Client: The target is an antibiotic biosynthesis monooxygenase from Betaproteobacteria, with this sequence: MITATFIFDKKQFDDQFHALDKLIADAARASTDYLGEETWENPTSGRISTVYYWRTEIGLRELMVNPHHLEAKRRYSEWLSGYRVEIAKVLRCYGDGLLSSTVELSEMITTA

The starting minibinder is: MVREVLDVDPDASVDEKVRRLLPILRRFAAEGEPSVEITIAYDNRSLLLDAALRARREAGDELRGYGIRIIKVGRVTRVIIARVRRASQ

Structure prediction before any mutation:
Amino acid sequence: MITATFIFDKKQFDDQFHALDKLIADAARASTDYLGEETWENPTSGRISTVYYWRTEIGLRELMVNPHHLEAKRRYSEWLSGYRVEIAKVLRCYGDGLLSSTVELSEMITTA
Amino acid sequence: MVREVLDVDPDASVDEKVRRLLPILRRFAAEGEPSVEITIAYDNRSLLLDAALRARREAGDELRGYGIRIIKVGRVTRVIIARVRRASQ
């Protein structure tokens, strides 16, 4: 499993951004590698972090070259005042099963 | 935790999504619960993010400092608004 974490400071999203983001999101959901996503907002700073969960890196790389994704990258300063992306491989998942998750952690956790 | 289900058009405007979220958030704020989870069957990520941010602001000062979390799995989206800091009352 691969995570892509997109961390950004939002300026303002206009109708053009919403239309473009819908096309990107639709392309991601069409991939059999897309597992889900989780967005967190820091209420003090307003900084937003979105973690995208991918079964394999293949689906992520296909999205990264999608024309709508490339357009959003080119135009990012219209909507964001800053961002970074971190791409990581998940070595293992575990927990007590009490938290809502974009991935079914209880089914992927090795039983003790 | 308070749990709600909201049936809203995934392509509804930010204004319409806010109009649908506000009654839930105002009731939640008045109850003083630590968190609310709002399930939406399917939605557009950026419209929902804008709507959640604005609805938290408009629902009242009680939710100031509450964090926003949006979880999307398959066609199910959950918006979670929760206290970020633990303060003894």

Consultant: All the structures and binding outcomes here are predictions, with no affinity measurements behind them.

Client: What does L47Y/D50E do to the starting binder?

Consultant: It is predicted to destabilize the complex. Both positions lie in the binder's second helix. Y47 rests against the target's H18, as leucine does. E50 keeps the salt bridge to the target's K10 but loses aspartate's contacts with F13 and H18, including the hydrogen bond to H18. The longer acid may fit poorly, though either mutation could be responsible.

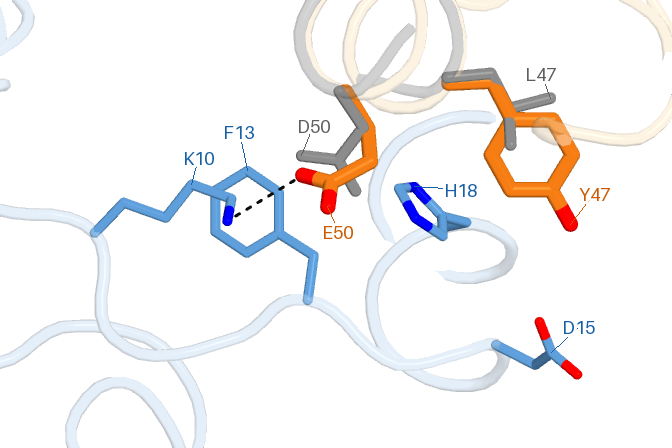
L47Y/D50E is shown near the target's K10, F13 and H18, with old side chains gray, new ones orange and target residues blue. Here and below, any dashes link polar atoms that lie close in one sampled model; the description keeps to bonds found in a majority of the models.

Client: And D50F?

Consultant: The prediction is a large destabilization, with no reliable placement of the binder. Phenylalanine cannot reproduce aspartate's salt bridge to the target's K10 or its hydrogen bond to H18, and the ring may be too bulky.

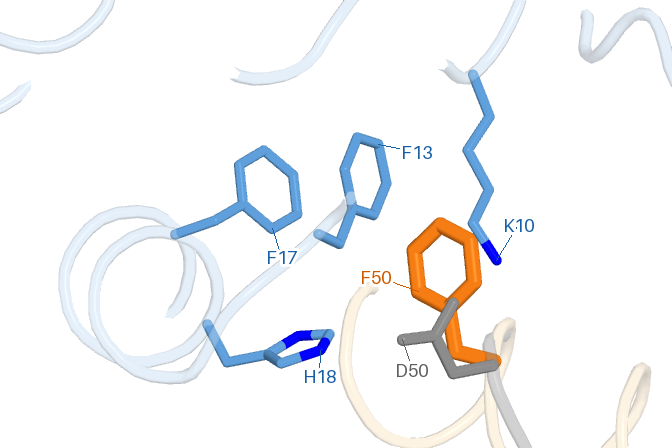
D50F is shown with the target's K10, F13, F17 and H18.

Client: What about L47Y/I68Y?

Consultant: This mutant is predicted to destabilize the complex severely, and its binding arrangement is uncertain. In the parent sequence, I68 in the third strand hydrogen-bonds to the target's E41, backbone to backbone. Tyrosine might disturb that pairing. Since the earlier L47Y mutant still docks, I68Y is the likelier cause, but it is not tested alone.

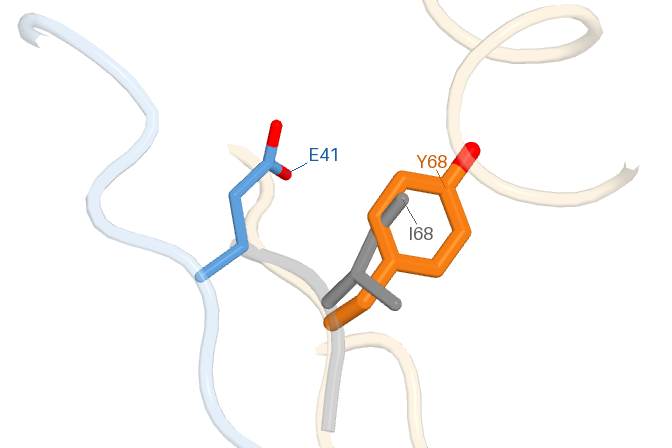
I68Y is shown beside the target's E41.

Client: How does V73R fare?

Consultant: It is predicted to stabilize the complex. Valine, in the third strand, touches the target's T102, whereas arginine reaches E104 and forms a salt bridge. The binder's I71 also shifts from T102 to S101. A long, positive side chain seems to suit this acidic target loop. V73R joins the parent sequence.

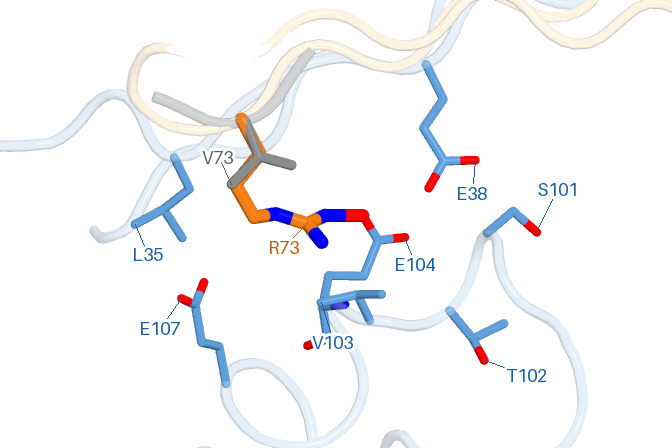
V73R is shown with target residues including T102, E104 and E107.

Client: What happens with Y66H?

Consultant: The predicted stability is essentially unchanged. Either ring at this loop position only grazes the target's E41 and P43, so there is probably little to gain or lose. The parent sequence keeps Y66.

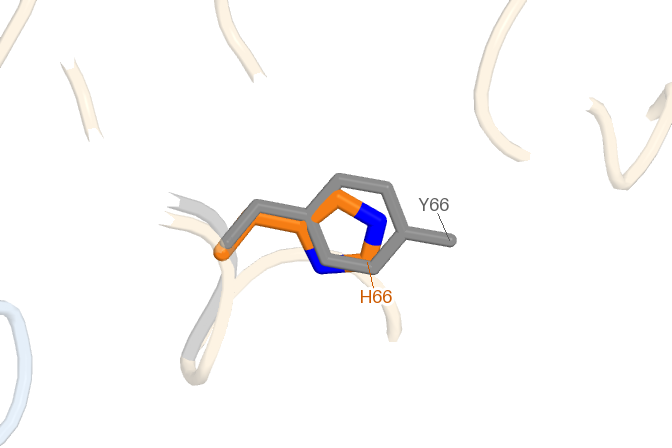
Y66H is shown with no target residue close enough to be drawn.

Client: And G67A?

Consultant: It is predicted neither to stabilize nor to destabilize the complex appreciably. Glycine, in the third strand, makes little contact with the target. Alanine's methyl group settles against the target's P43, and the binder's I71 moves back to T102, without a clear benefit. The mutation is set aside.

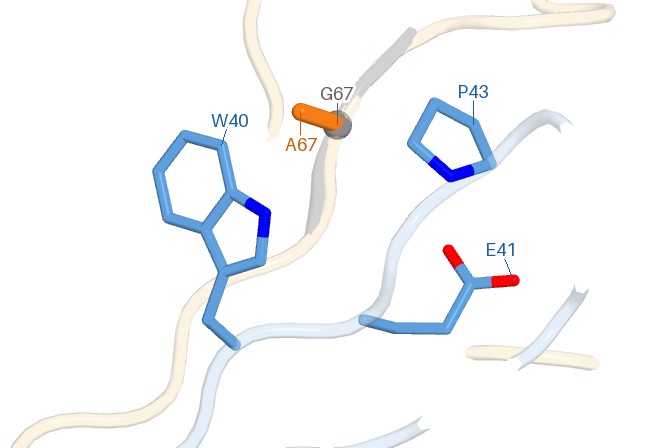
G67A is shown near the target's W40, E41 and P43.

Client: What comes of R69K/I71L?

Consultant: The complex is predicted to be about as stable as before, so the parent sequence stands. Both are third-strand positions. K69 stays against the target's W40 but lacks arginine's salt bridge to E38. L71 retains isoleucine's contacts with E38 and S101 and adds S100. Either the bridge matters little or the new contacts offset its loss.

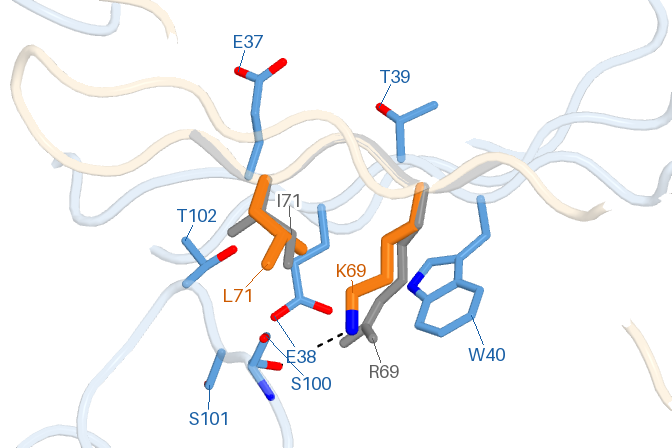
R69K/I71L is shown with target residues including E38, W40, S100 and S101.

Client: How about R69L/K72E?

Consultant: No real change in stability is predicted, and neither mutation is kept. L69 also holds on to the target's W40 while giving up the E38 bridge. E72 preserves the backbone pairing with the target's E37 and gains a salt bridge to R29, but brings its negative charge close to that of E37. Attraction and repulsion may cancel.

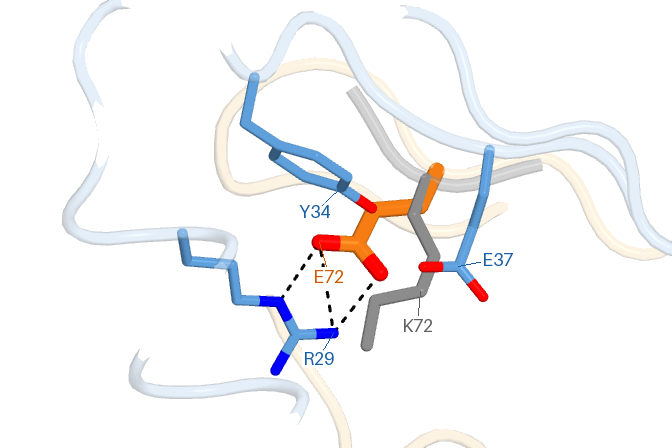
K72E is shown with the target's R29, Y34 and E37.

Client: What does K72N do?

Consultant: The mutation is predicted to destabilize the complex. Like lysine, asparagine lies against the target's E37 and keeps the backbone hydrogen bond, so the contacts offer no clear explanation. Unlike lysine or glutamate, it has no charge to attract either E37 or R29, which might matter.

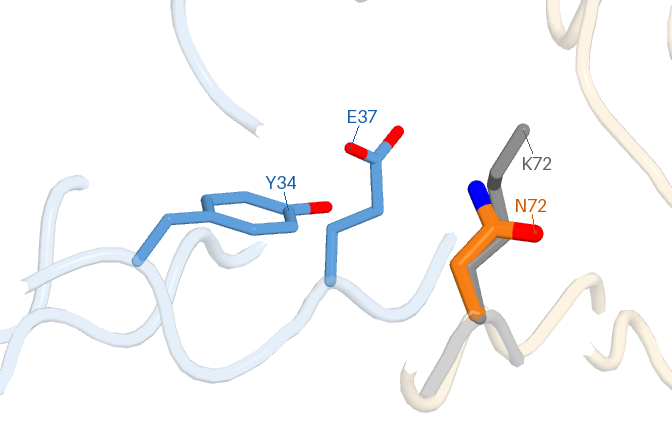
K72N is shown beside the target's Y34 and E37.

Client: And L47K?

Consultant: Its predicted effect on stability is negligible. Lysine leans on the target's H18 as leucine does, presumably through the hydrocarbon part of its side chain, while the binder's I71 loses touch with S101. The parent sequence is unchanged.

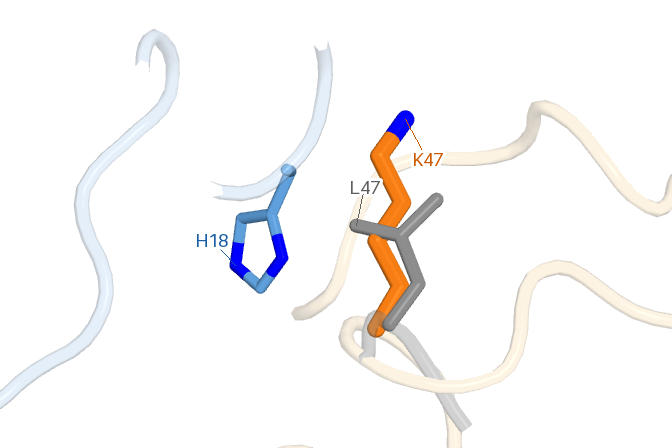
L47K is shown next to the target's H18.

Client: What about D50V/R78M?

Consultant: Together they are predicted to destabilize the complex. V50 still meets the target's F13 but cannot form the K10 salt bridge or the H18 hydrogen bond. R78, in the fourth strand, only brushes the target's S101, and methionine makes no lasting contact. Losing aspartate is the more plausible cause, consistent with the other position 50 mutants, though the effects are not separated.

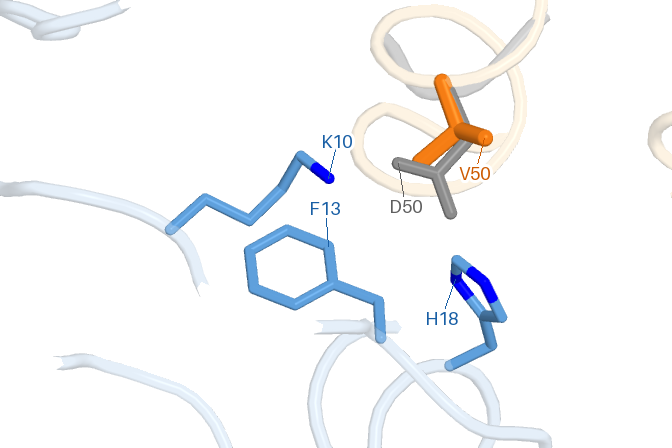
D50V is shown with the target's K10, F13 and H18.

Client: How does R45H/L53F turn out?

Consultant: A strong destabilization is predicted. R45, in the loop before the second helix, forms salt bridges with the target's D21 and E37 and touches A25. Histidine, shorter and mostly uncharged, hardly reaches those acids. In the helix, F53 keeps leucine's contact with the target's E41 and adds I48. The lost bridges could explain the result, but so could crowding by phenylalanine.

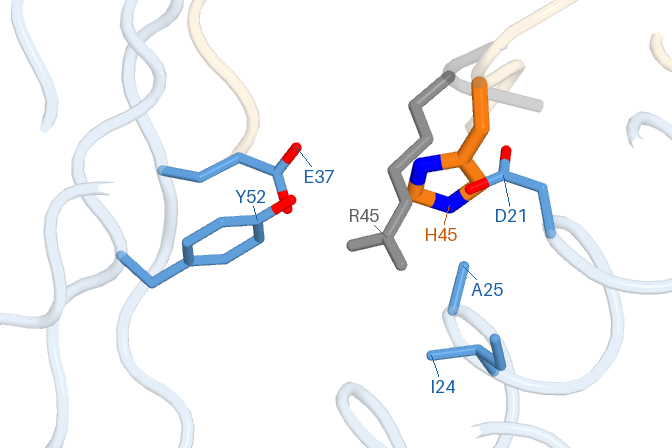
R45H is shown with target residues including D21, A25 and E37.

Client: What if L47K and G67A are combined?

Consultant: L47K/G67A is predicted to stabilize the complex, although neither mutation helps alone. K47 remains against the target's H18, and A67 only skims P43. The new contacts arise elsewhere: the binder's V14 meets H18, and its R73 hydrogen-bonds to the backbone of the target's T102. A subtle repositioning is possible, but the mutated residues' own contacts do not explain the gain. Both enter the parent sequence.

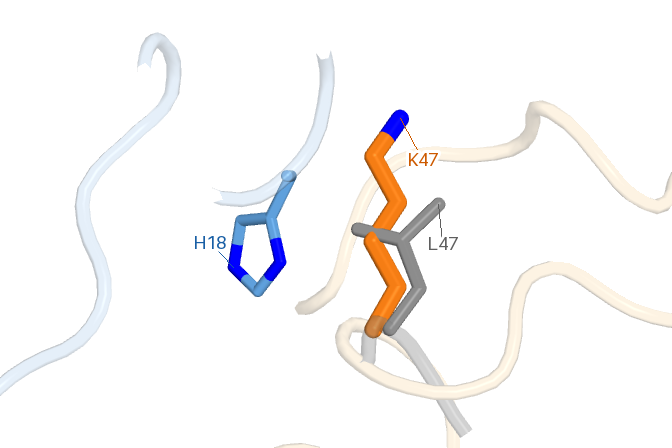
L47K is shown beside the target's H18.

Client: And Y42E?

Consultant: Predicted stability stays about level, and Y42 is retained. This loop tyrosine lies against the target's R29. Glutamate could in principle pair with that arginine, but it finds no consistent partner. The aromatic contact appears dispensable, and a complementary charge nearby does not guarantee a salt bridge.

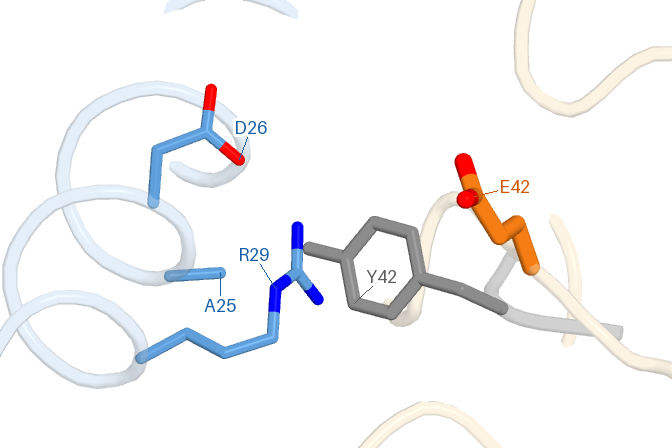
Y42E is shown near the target's A25, D26 and R29.

Client: What does S46A/Y66H do?

Consultant: This pair is predicted to stabilize the complex and is carried into the parent sequence. At the start of the second helix, A46 gives up serine's hydrogen bond to the target's H18, stays nestled against F13, F17 and D21, and bonds to D21 through its backbone. H66 remains peripheral. The binder's N44 gains a hydrogen bond to the target's A25 backbone and its D11 bridges to K22, while its R45 loses the E37 bridge. A methyl group may suit the two phenylalanines better than a hydroxyl. Y66H is neutral in an earlier parent, which points toward S46A without proving it acts alone.

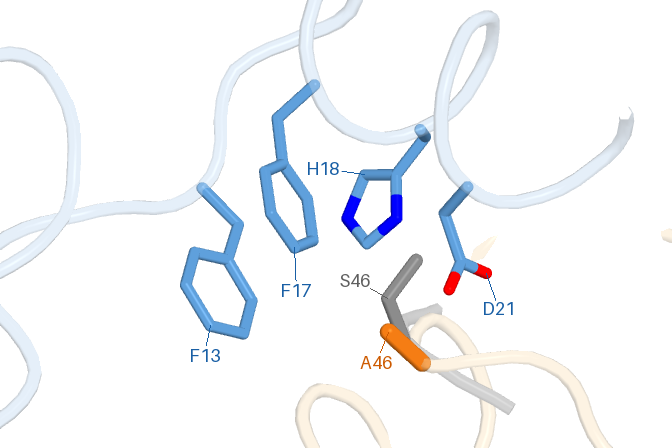
S46A is shown with the target's F13, F17, H18 and D21.

Client: What about G65P/I71L?

Consultant: This mutant is predicted to destabilize the complex greatly. Loop position 65 scarcely reaches the target's P43 with either residue. L71 keeps the target's E38 and trades S101 and T102 for S100. Because I71L is tolerated alongside R69K, suspicion falls on proline, whose rigid backbone might distort the approach to the third strand. The contacts do not settle it.

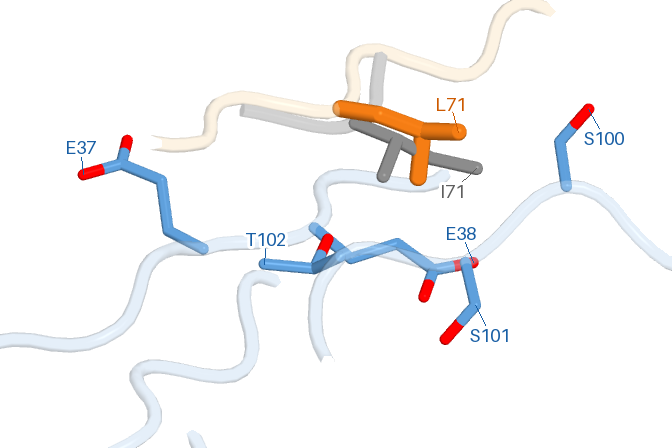
I71L is shown with target residues including E38, S100, S101 and T102.

Client: Which design is best overall?

Consultant: The one carrying S46A/L47K/Y66H/G67A/V73R, which is predicted to form a far more stable complex than the starting binder: MVREVLDVDPDASVDEKVRRLLPILRRFAAEGEPSVEITIAYDNRAKLLDAALRARREAGDELRGHAIRIIKRGRVTRVIIARVRRASQ

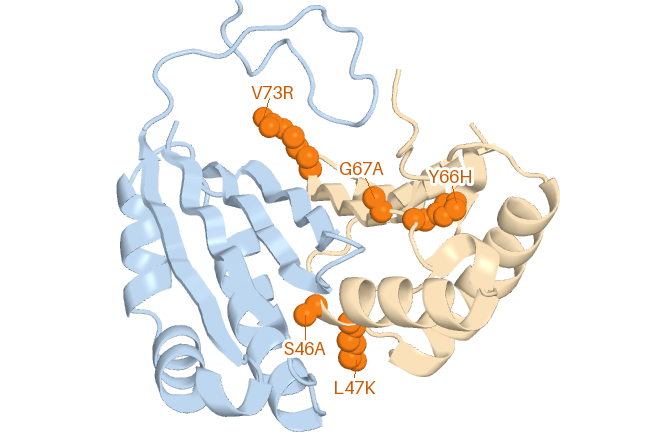
The whole final complex is shown with the target pale blue, the binder pale orange and the side chains that differ from the start as orange spheres.

Client: What does this target want from a binder?

Consultant: The predictions favor a strand and a helix working together. In the strand, the binder's I68, I70 and K72 pair through their backbones with the target's E41, T39 and E37. Position 69 rests on the target's W40 and appears to accept arginine, lysine or leucine. Position 73 favors a long, positive side chain near the target's acidic loop, where its salt-bridge partner in the final model is E107.

In the helix, the clearest preference is for aspartate at 50, which links the target's K10 and H18: every mutant replacing it is predicted to bind less well. The favored design has a small alanine at 46 against the target's F13 and F17, and lysine at 47 paired with alanine at 67. The binder's L49 and L53 supply nonpolar contact, and its R56 bridges to the target's E41. Arginine at 45 seems worth keeping, although its partner shifts to the target's D26. Positions 42 and 66 look permissive.

The predictions argue against asparagine at 72 and phenylalanine at 50. They also suggest caution with proline at 65, tyrosine at 68, histidine at 45 and phenylalanine at 53, although each of those appears only alongside another mutation.